Mutating a minibinder against a twin-arginine translocation pathway signal protein

The target is a twin-arginine translocation pathway signal protein from Bacteroidota.

Target sequence: MDRRELLKMIALLTGGAMIGADVLLTGCSPKKGAKQTLFTKQDQDFLDEVADTILPDTAKSPGAKAAKVGAFMTVIVEDCYEEKDQKVFKEGIIQLDAACKKMHGTDFLKASSPQRLSLLLALDKAAKVHQANKGDLPSHYFTMMKQLAFFGYFTSEIGATKAMRYVAAPGRFEGSVPYKKGDKSWA

Starting binder: SEEALAKNIRKRFNYPLEAKREGKVTKEQQKFFKELLDWFMSLVRKRFSKKNIEKIEKIINEILQ

This is the structural model for those sequences.
Amino acid sequence: MDRRELLKMIALLTGGAMIGADVLLTGCSPKKGAKQTLFTKQDQDFLDEVADTILPDTAKSPGAKAAKVGAFMTVIVEDCYEEKDQKVFKEGIIQLDAACKKMHGTDFLKASSPQRLSLLLALDKAAKVHQANKGDLPSHYFTMMKQLAFFGYFTSEIGATKAMRYVAAPGRFEGSVPYKKGDKSWA
Amino acid sequence: SEEALAKNIRKRFNYPLEAKREGKVTKEQQKFFKELLDWFMSLVRKRFSKKNIEKIEKIINEILQ
């Protein structure tokens, strides 16, 4: 495939709203004159810490926060998600923090690494139950966050060129929910 | 410029392809990349017309197979 065809595909996959937009420069420069987005910088920072808990630094590779996956998530949700799914994801940021307060008595950003991990493991179990029974309902917000974290990380330079060598199975959040044939641990 | 933008975006989508062309990707890693792409295509199918989906799938399959 030549460079022009790849560029057309990228422009199409980003939702068309970004055709001349600074969002296509997210890896290179800050946005200038960007239109009002669904997400704040605080949302991006929060999502970076969620992604860091899912895909942390290891001795062999930097993790999802180093790949700036939080910002990536917001771009994909804004440009590629339907409005109902955008609402679920955005409300999910609030719901995740509220769940942390309920479980550990602290905000997610102030929680320790073990507290964050135990919360996300509990959310992953709930998400798998929801996904098994959702029918036509939107995905669970944590399923969305996990999917976006894995996609964003393993298509980033860091994830694709360093971390991929050590993936035997993407199973850090493989839950205790009953396994069904064809299920992906990262989804 | 748009040329510089296009070059930087192309780099992101080329990372797995470069590893595959250089023979640095195991069968398990190729399967994992395909799973990620299949998931992304399922997301795109909700947003784009059937005609555009078929075009995108053909291009991506040529890249990642």

Every complex described here is a computed model, and every binding outcome is predicted from such models rather than measured.

1. What happens when the binder changes E to D at position 2, I to K at 9 and F to H at 40? Result: the mutant comes out behind in the prediction, and the starting design remains the current lead. Binder E2 has no stable contact, but I9 rests on target I10, and binder F40 on target L13 and F151. The mutant cannot be placed reliably. Polar side chains probably suit these greasy partners poorly, though no single mutation can be blamed.

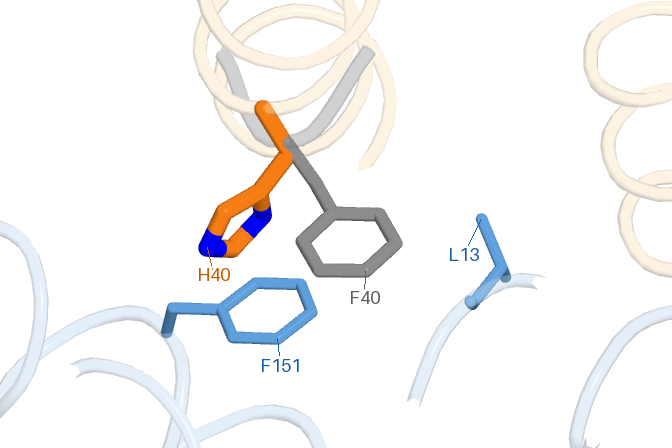
F to H at position 40, overlaid on the earlier pose, with the old side chain gray, the new one orange and target L13 and F151 blue. These views use one predicted model apiece and draw its polar contacts as dashes; the text counts only contacts that most of the models share.

2. How does V to Y at position 25, in a binder loop, fare? Result: it comes out far ahead and becomes the current lead. Valine makes no lasting contact, whereas tyrosine hydrogen-bonds to the backbone of target A160 and lies against M164. Its longer reach and hydroxyl plausibly supply a new anchor. The binder also shifts, gaining contacts such as its F32 with target F150 and losing others, including its F33 with target M164.

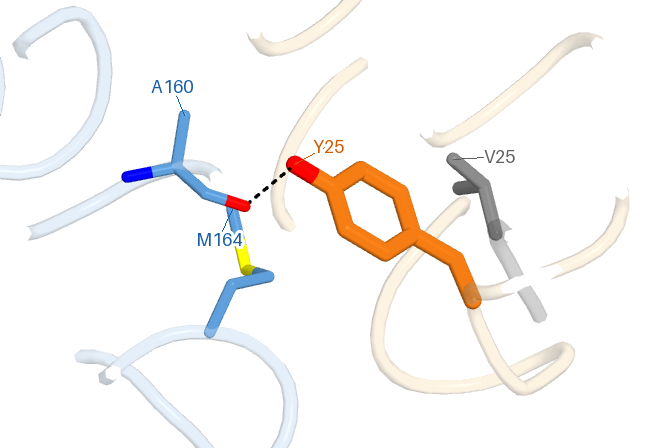
V to Y at position 25, with target A160 and M164.

3. What about F to Y at loop position 48? Result: the prediction is about level, and the mutation is not kept. Phenylalanine touches target E5 and M9, while tyrosine instead hydrogen-bonds to the backbone of target D79. One interaction may simply offset the other.

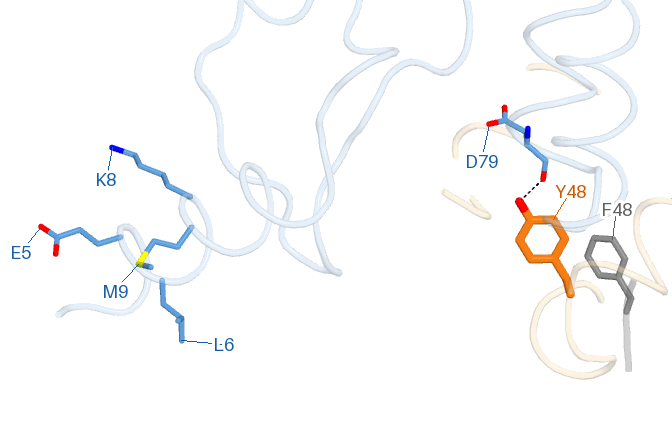
F to Y at position 48, with target E5, M9 and D79.

4. What follows from P to L at position 16, K to L at 24 and F to I at 33? Result: this mutant moves far ahead in the prediction, and all three mutations pass into the current lead. Binder L16 meets target A160, as proline did, and may suit the first helix better. In the loop, L24 only grazes target T161 and R165, much as lysine grazed R165. In the second helix, I33 regains the contact with target M164 that phenylalanine had lost. The binder settles differently, bringing its L5 onto target I76 and its I9 onto target F72 and F151. A better hydrophobic fit is plausible, but the credit belongs to the group.

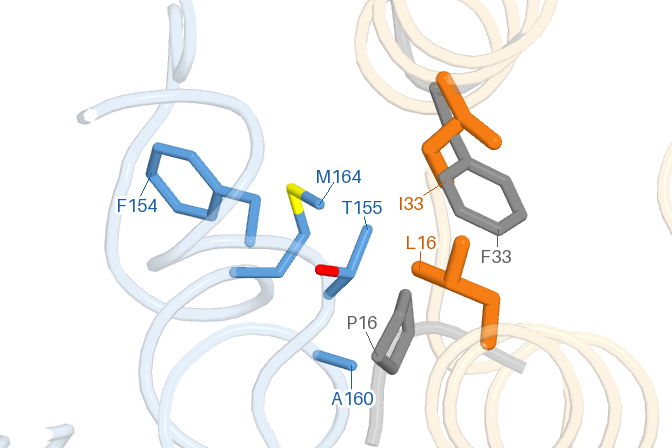
P to L at position 16 and F to I at 33, the old binder overlaid on the new pose, with target A160 and M164.

5. Where do L to I at position 5, Y to E at 15 and R to E at 47 leave the design? Result: far behind the current lead, so they are dropped. The binder adopts a different pose. Its position 5 moves from target I76 and D79 to M9 and L13, and position 15 from target S156 and E157 to S61. Binder R47 touches target L25 and C80 and hydrogen-bonds to the C80 backbone, whereas glutamate meets target L13. New negative charges near target E157, D79 and E82 could be unfavorable, though the mutations are not tested separately.

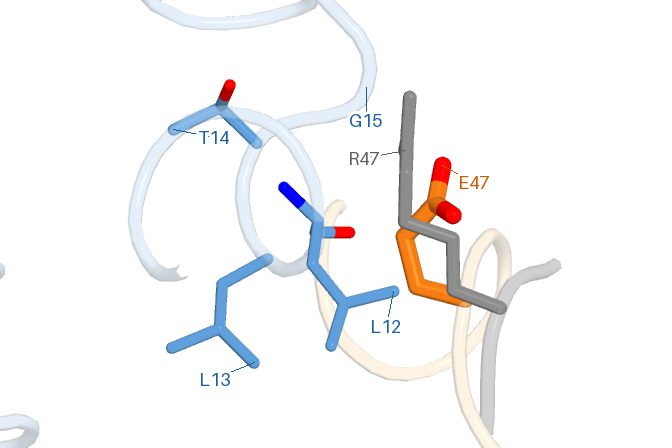
R to E at position 47, the old binder overlaid on the new pose, with target L12, L13, T14 and G15.

6. Does K to R at position 46 alter the prediction? Result: the mutant ties with the current lead, and lysine stays. Neither side chain engages the target consistently from this spot in the second helix, and both carry a positive charge.

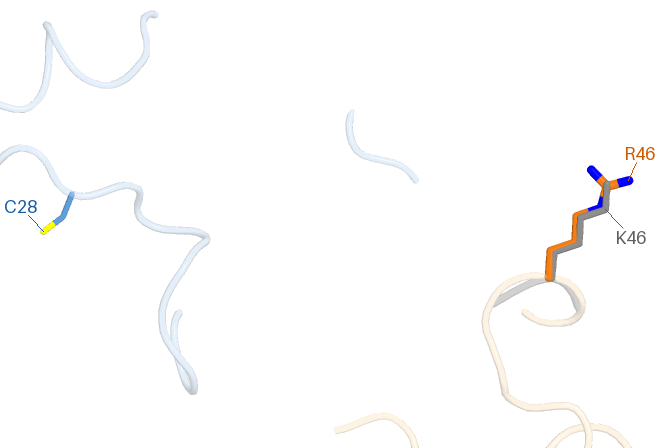
K to R at position 46, with target C28.

7. What comes of E to D at position 35, L to I at 36 and F to M at 48? Result: the prediction hardly moves, and none is retained. Binder D35 brushes target S185 and W186, where glutamate had no regular partner. Position 36 keeps target F151 and trades F150 for W186. Position 48 lets go of target C80, and binder L5 loses target I76, suggesting that these contacts are dispensable or compensated.

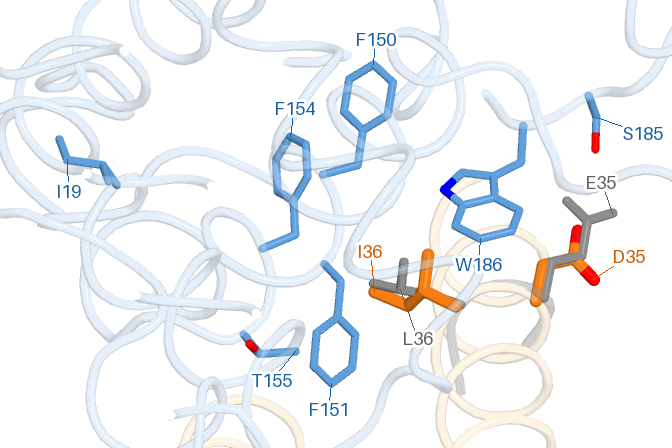
L to I at position 36 and E to D at 35, with target F150, F151, S185 and W186.

8. And R to M at position 12, in the first helix? Result: the mutant falls far behind in the prediction and is discarded. Arginine lies against target F72 and T155, hydrogen-bonding to T155 and the backbone of G152. With methionine, no dependable pose emerges. Its side chain is also long and flexible but cannot donate those hydrogen bonds, so this single mutation points to R12 as a polar anchor.

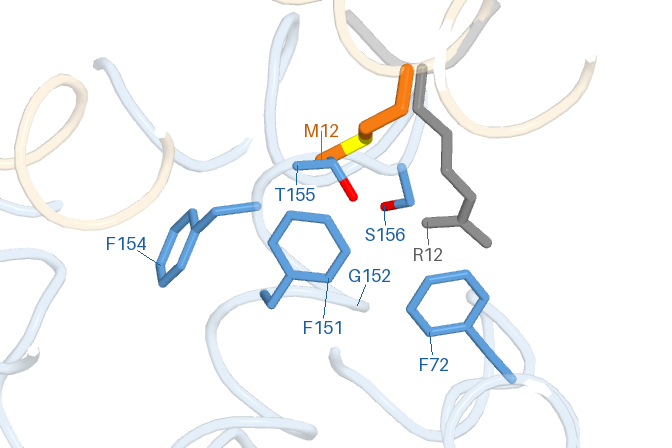
R to M at position 12, overlaid on the earlier pose, with target F72, G152 and T155.

9. What does a charge reversal, E to K at position 18, do? Result: it comes out neither ahead nor behind, so glutamate remains. Neither residue holds a contact with the target, which probably explains why this first-helix position accepts either charge.

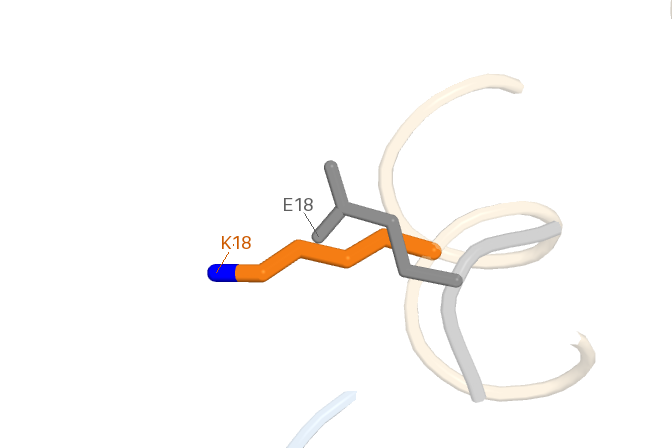
E to K at position 18, with no target residue near enough to draw.

10. How does L to M at position 36 compare? Result: it runs about even with the current lead and is not adopted. Leucine sits against target F150 and F151, methionine against F151, T155 and W186. Binder K31 and E35 also gain hydrogen bonds to the backbones of target D183 and S185, respectively. The contacts do not explain why these additions bring no predicted advantage.

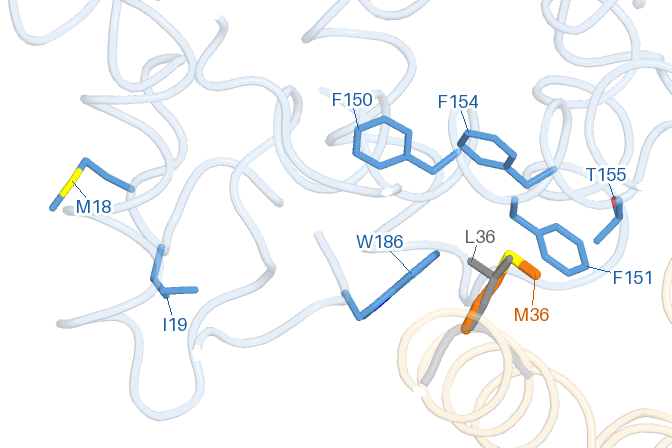
L to M at position 36, with target F150, F151, T155 and W186.

11. What if Y to M at position 15 comes with F to N at 32 and L to I at 43? Result: the prediction puts this mutant far behind, and the current lead stands. Binder F32 nestles among target F150, F154, M164, P170 and G171, whereas asparagine only skims target M18. Binder M15 keeps target E157 but loses S156, and binder I43 meets target C80 and Y81 more lightly than leucine did. As the pose shifts, binder Q29 loses its hydrogen bond to the backbone of target V167. A polar amide may be ill suited to the hydrophobic patch around position 32, but all three mutations could contribute.

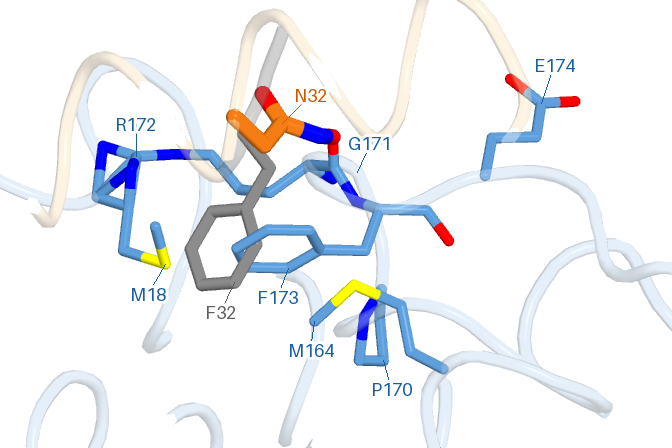
F to N at position 32, with target M18, M164, P170 and G171.

12. Does W to Y at position 39 make a difference? Result: the two come out roughly equal, and tryptophan is kept. Both reach target Q147 and F151 from the second helix. Tyrosine adds target L148, while binder L43 loses target C80. Either aromatic side chain seems able to cover this surface.

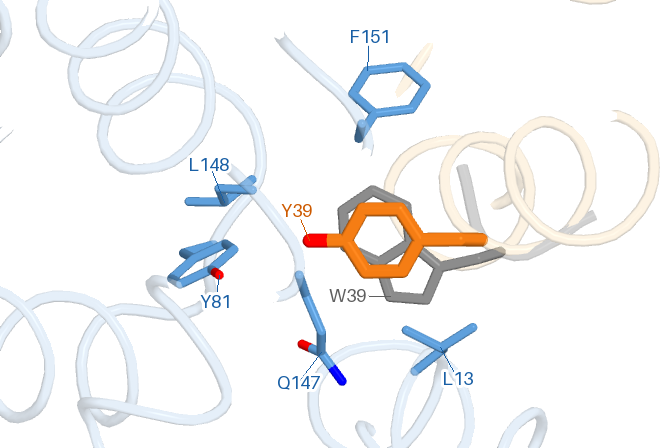
W to Y at position 39, the old binder overlaid on the new pose, with target Q147, L148 and F151.

13. How do N to F at position 8, A to S at 19 and F to N at 32 fare together? Result: they land far behind in the prediction and are set aside. Binder F8 sits more fully on target F72 than asparagine did, and position 19 exchanges contact with target T161 for a hydrogen bond to the A160 backbone. Position 32 again leaves its hydrophobic patch for target M18, the pose shifts, and binder Q29 loses its bond to target V167. Asparagine 32 is the common suspect in this mutant and mutant 11, although neither isolates it.

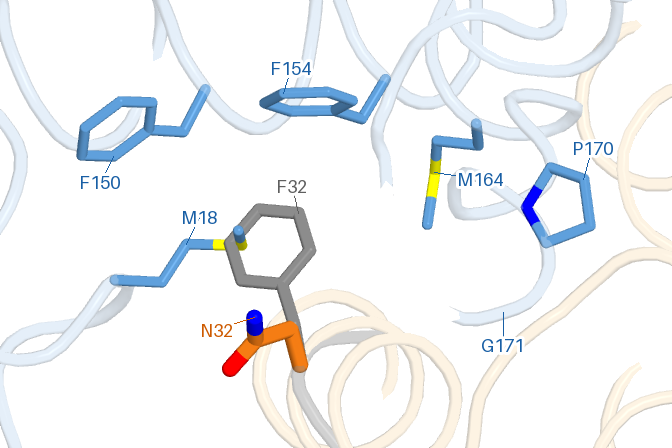
F to N at position 32, with target M18, F150, F154 and M164.

14. What, then, of F to V at position 32 alone? Result: it comes out about level, and phenylalanine stays. Of the ring's partners, valine keeps only target P170, and the binder shifts, parting its A19 from target T161. The large ring thus appears dispensable. If asparagine is harmful here, polarity is a likelier reason than small size.

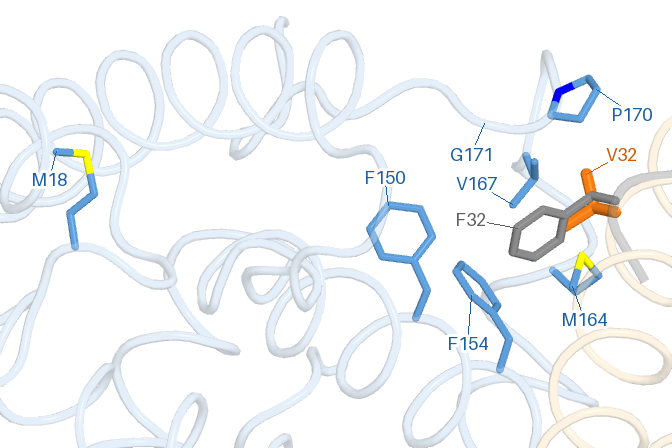
F to V at position 32, with target F150, F154, M164 and P170.

15. What is the effect of L to K at position 24, L to M at 36 and S to N at 42? Result: the prediction is essentially unchanged, and the current lead holds. Position 24 loses its faint touch on target T161 and R165, while position 42 has no persistent partner either way. Methionine again keeps target F151 and swaps F150 for T155 and W186, and binder E35 gains hydrogen bonds to the target backbone at S185 and W186. This hints that L24 matters little, unless the other changes mask its loss.

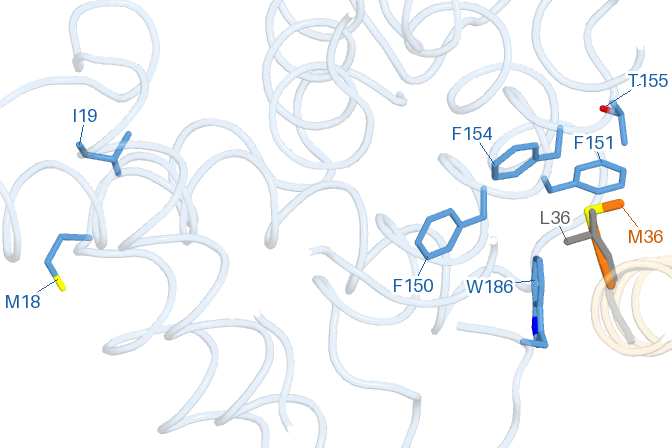
L to M at position 36, with target F150, F151, T155 and W186.

16. Where does E to T at position 28 come out? Result: on a par with the current lead, so glutamate is retained. It only just reaches target A168 and A169 from the second helix, and threonine makes no sustained contact. Although the pose shifts, that light touch seems to count for little.

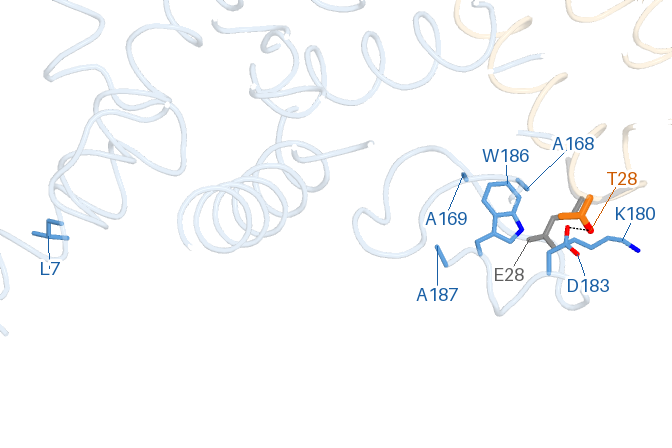
E to T at position 28, with target A168 and A169.

The best design overall is mutant 4, which comes out far ahead of the start in the prediction and has a confidently modeled interface. It carries P to L at position 16, K to L at 24, V to Y at 25 and F to I at 33.

Final binder: SEEALAKNIRKRFNYLLEAKREGLYTKEQQKFIKELLDWFMSLVRKRFSKKNIEKIEKIINEILQ

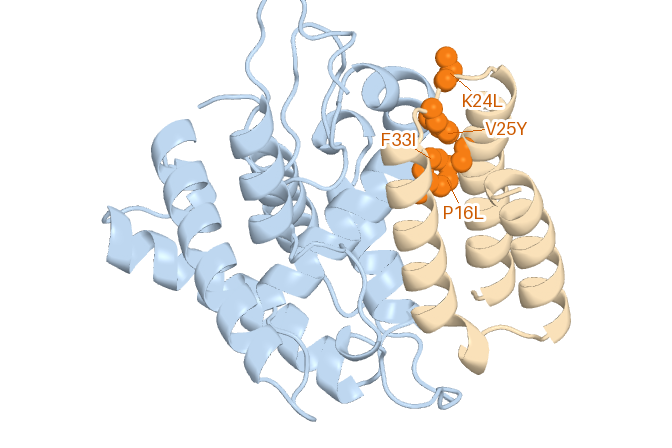
The whole final complex, with the target pale blue, the binder pale orange and side chains that differ from the start as orange spheres.

What does this target want from a binder? The predictions favor a hydrophobic face held in place by hydrogen bonds. The clearest evidence supports arginine at binder position 12, bonding to target G152 and T155, and tyrosine at 25, bonding to target A160 while resting on M164. Binder Q29 adds bonds to the backbones of target M164 and V167.

Around these, binder I9, F13, L36, W39 and F40 gather on target F151, binder F32 and I33 cover target M164, and binder L16 meets target A160. Binder L43, V44 and R47 flank target C80. Some substitutions are tolerated without predicted gain, including valine at 32, methionine at 36 and tyrosine at 39.

The predictions argue against giving up the hydrogen bonds of R12. Less certainly, because these mutations come in groups, they disfavor polar residues at binder positions 9, 32 and 40, and acidic ones at 15 and 47.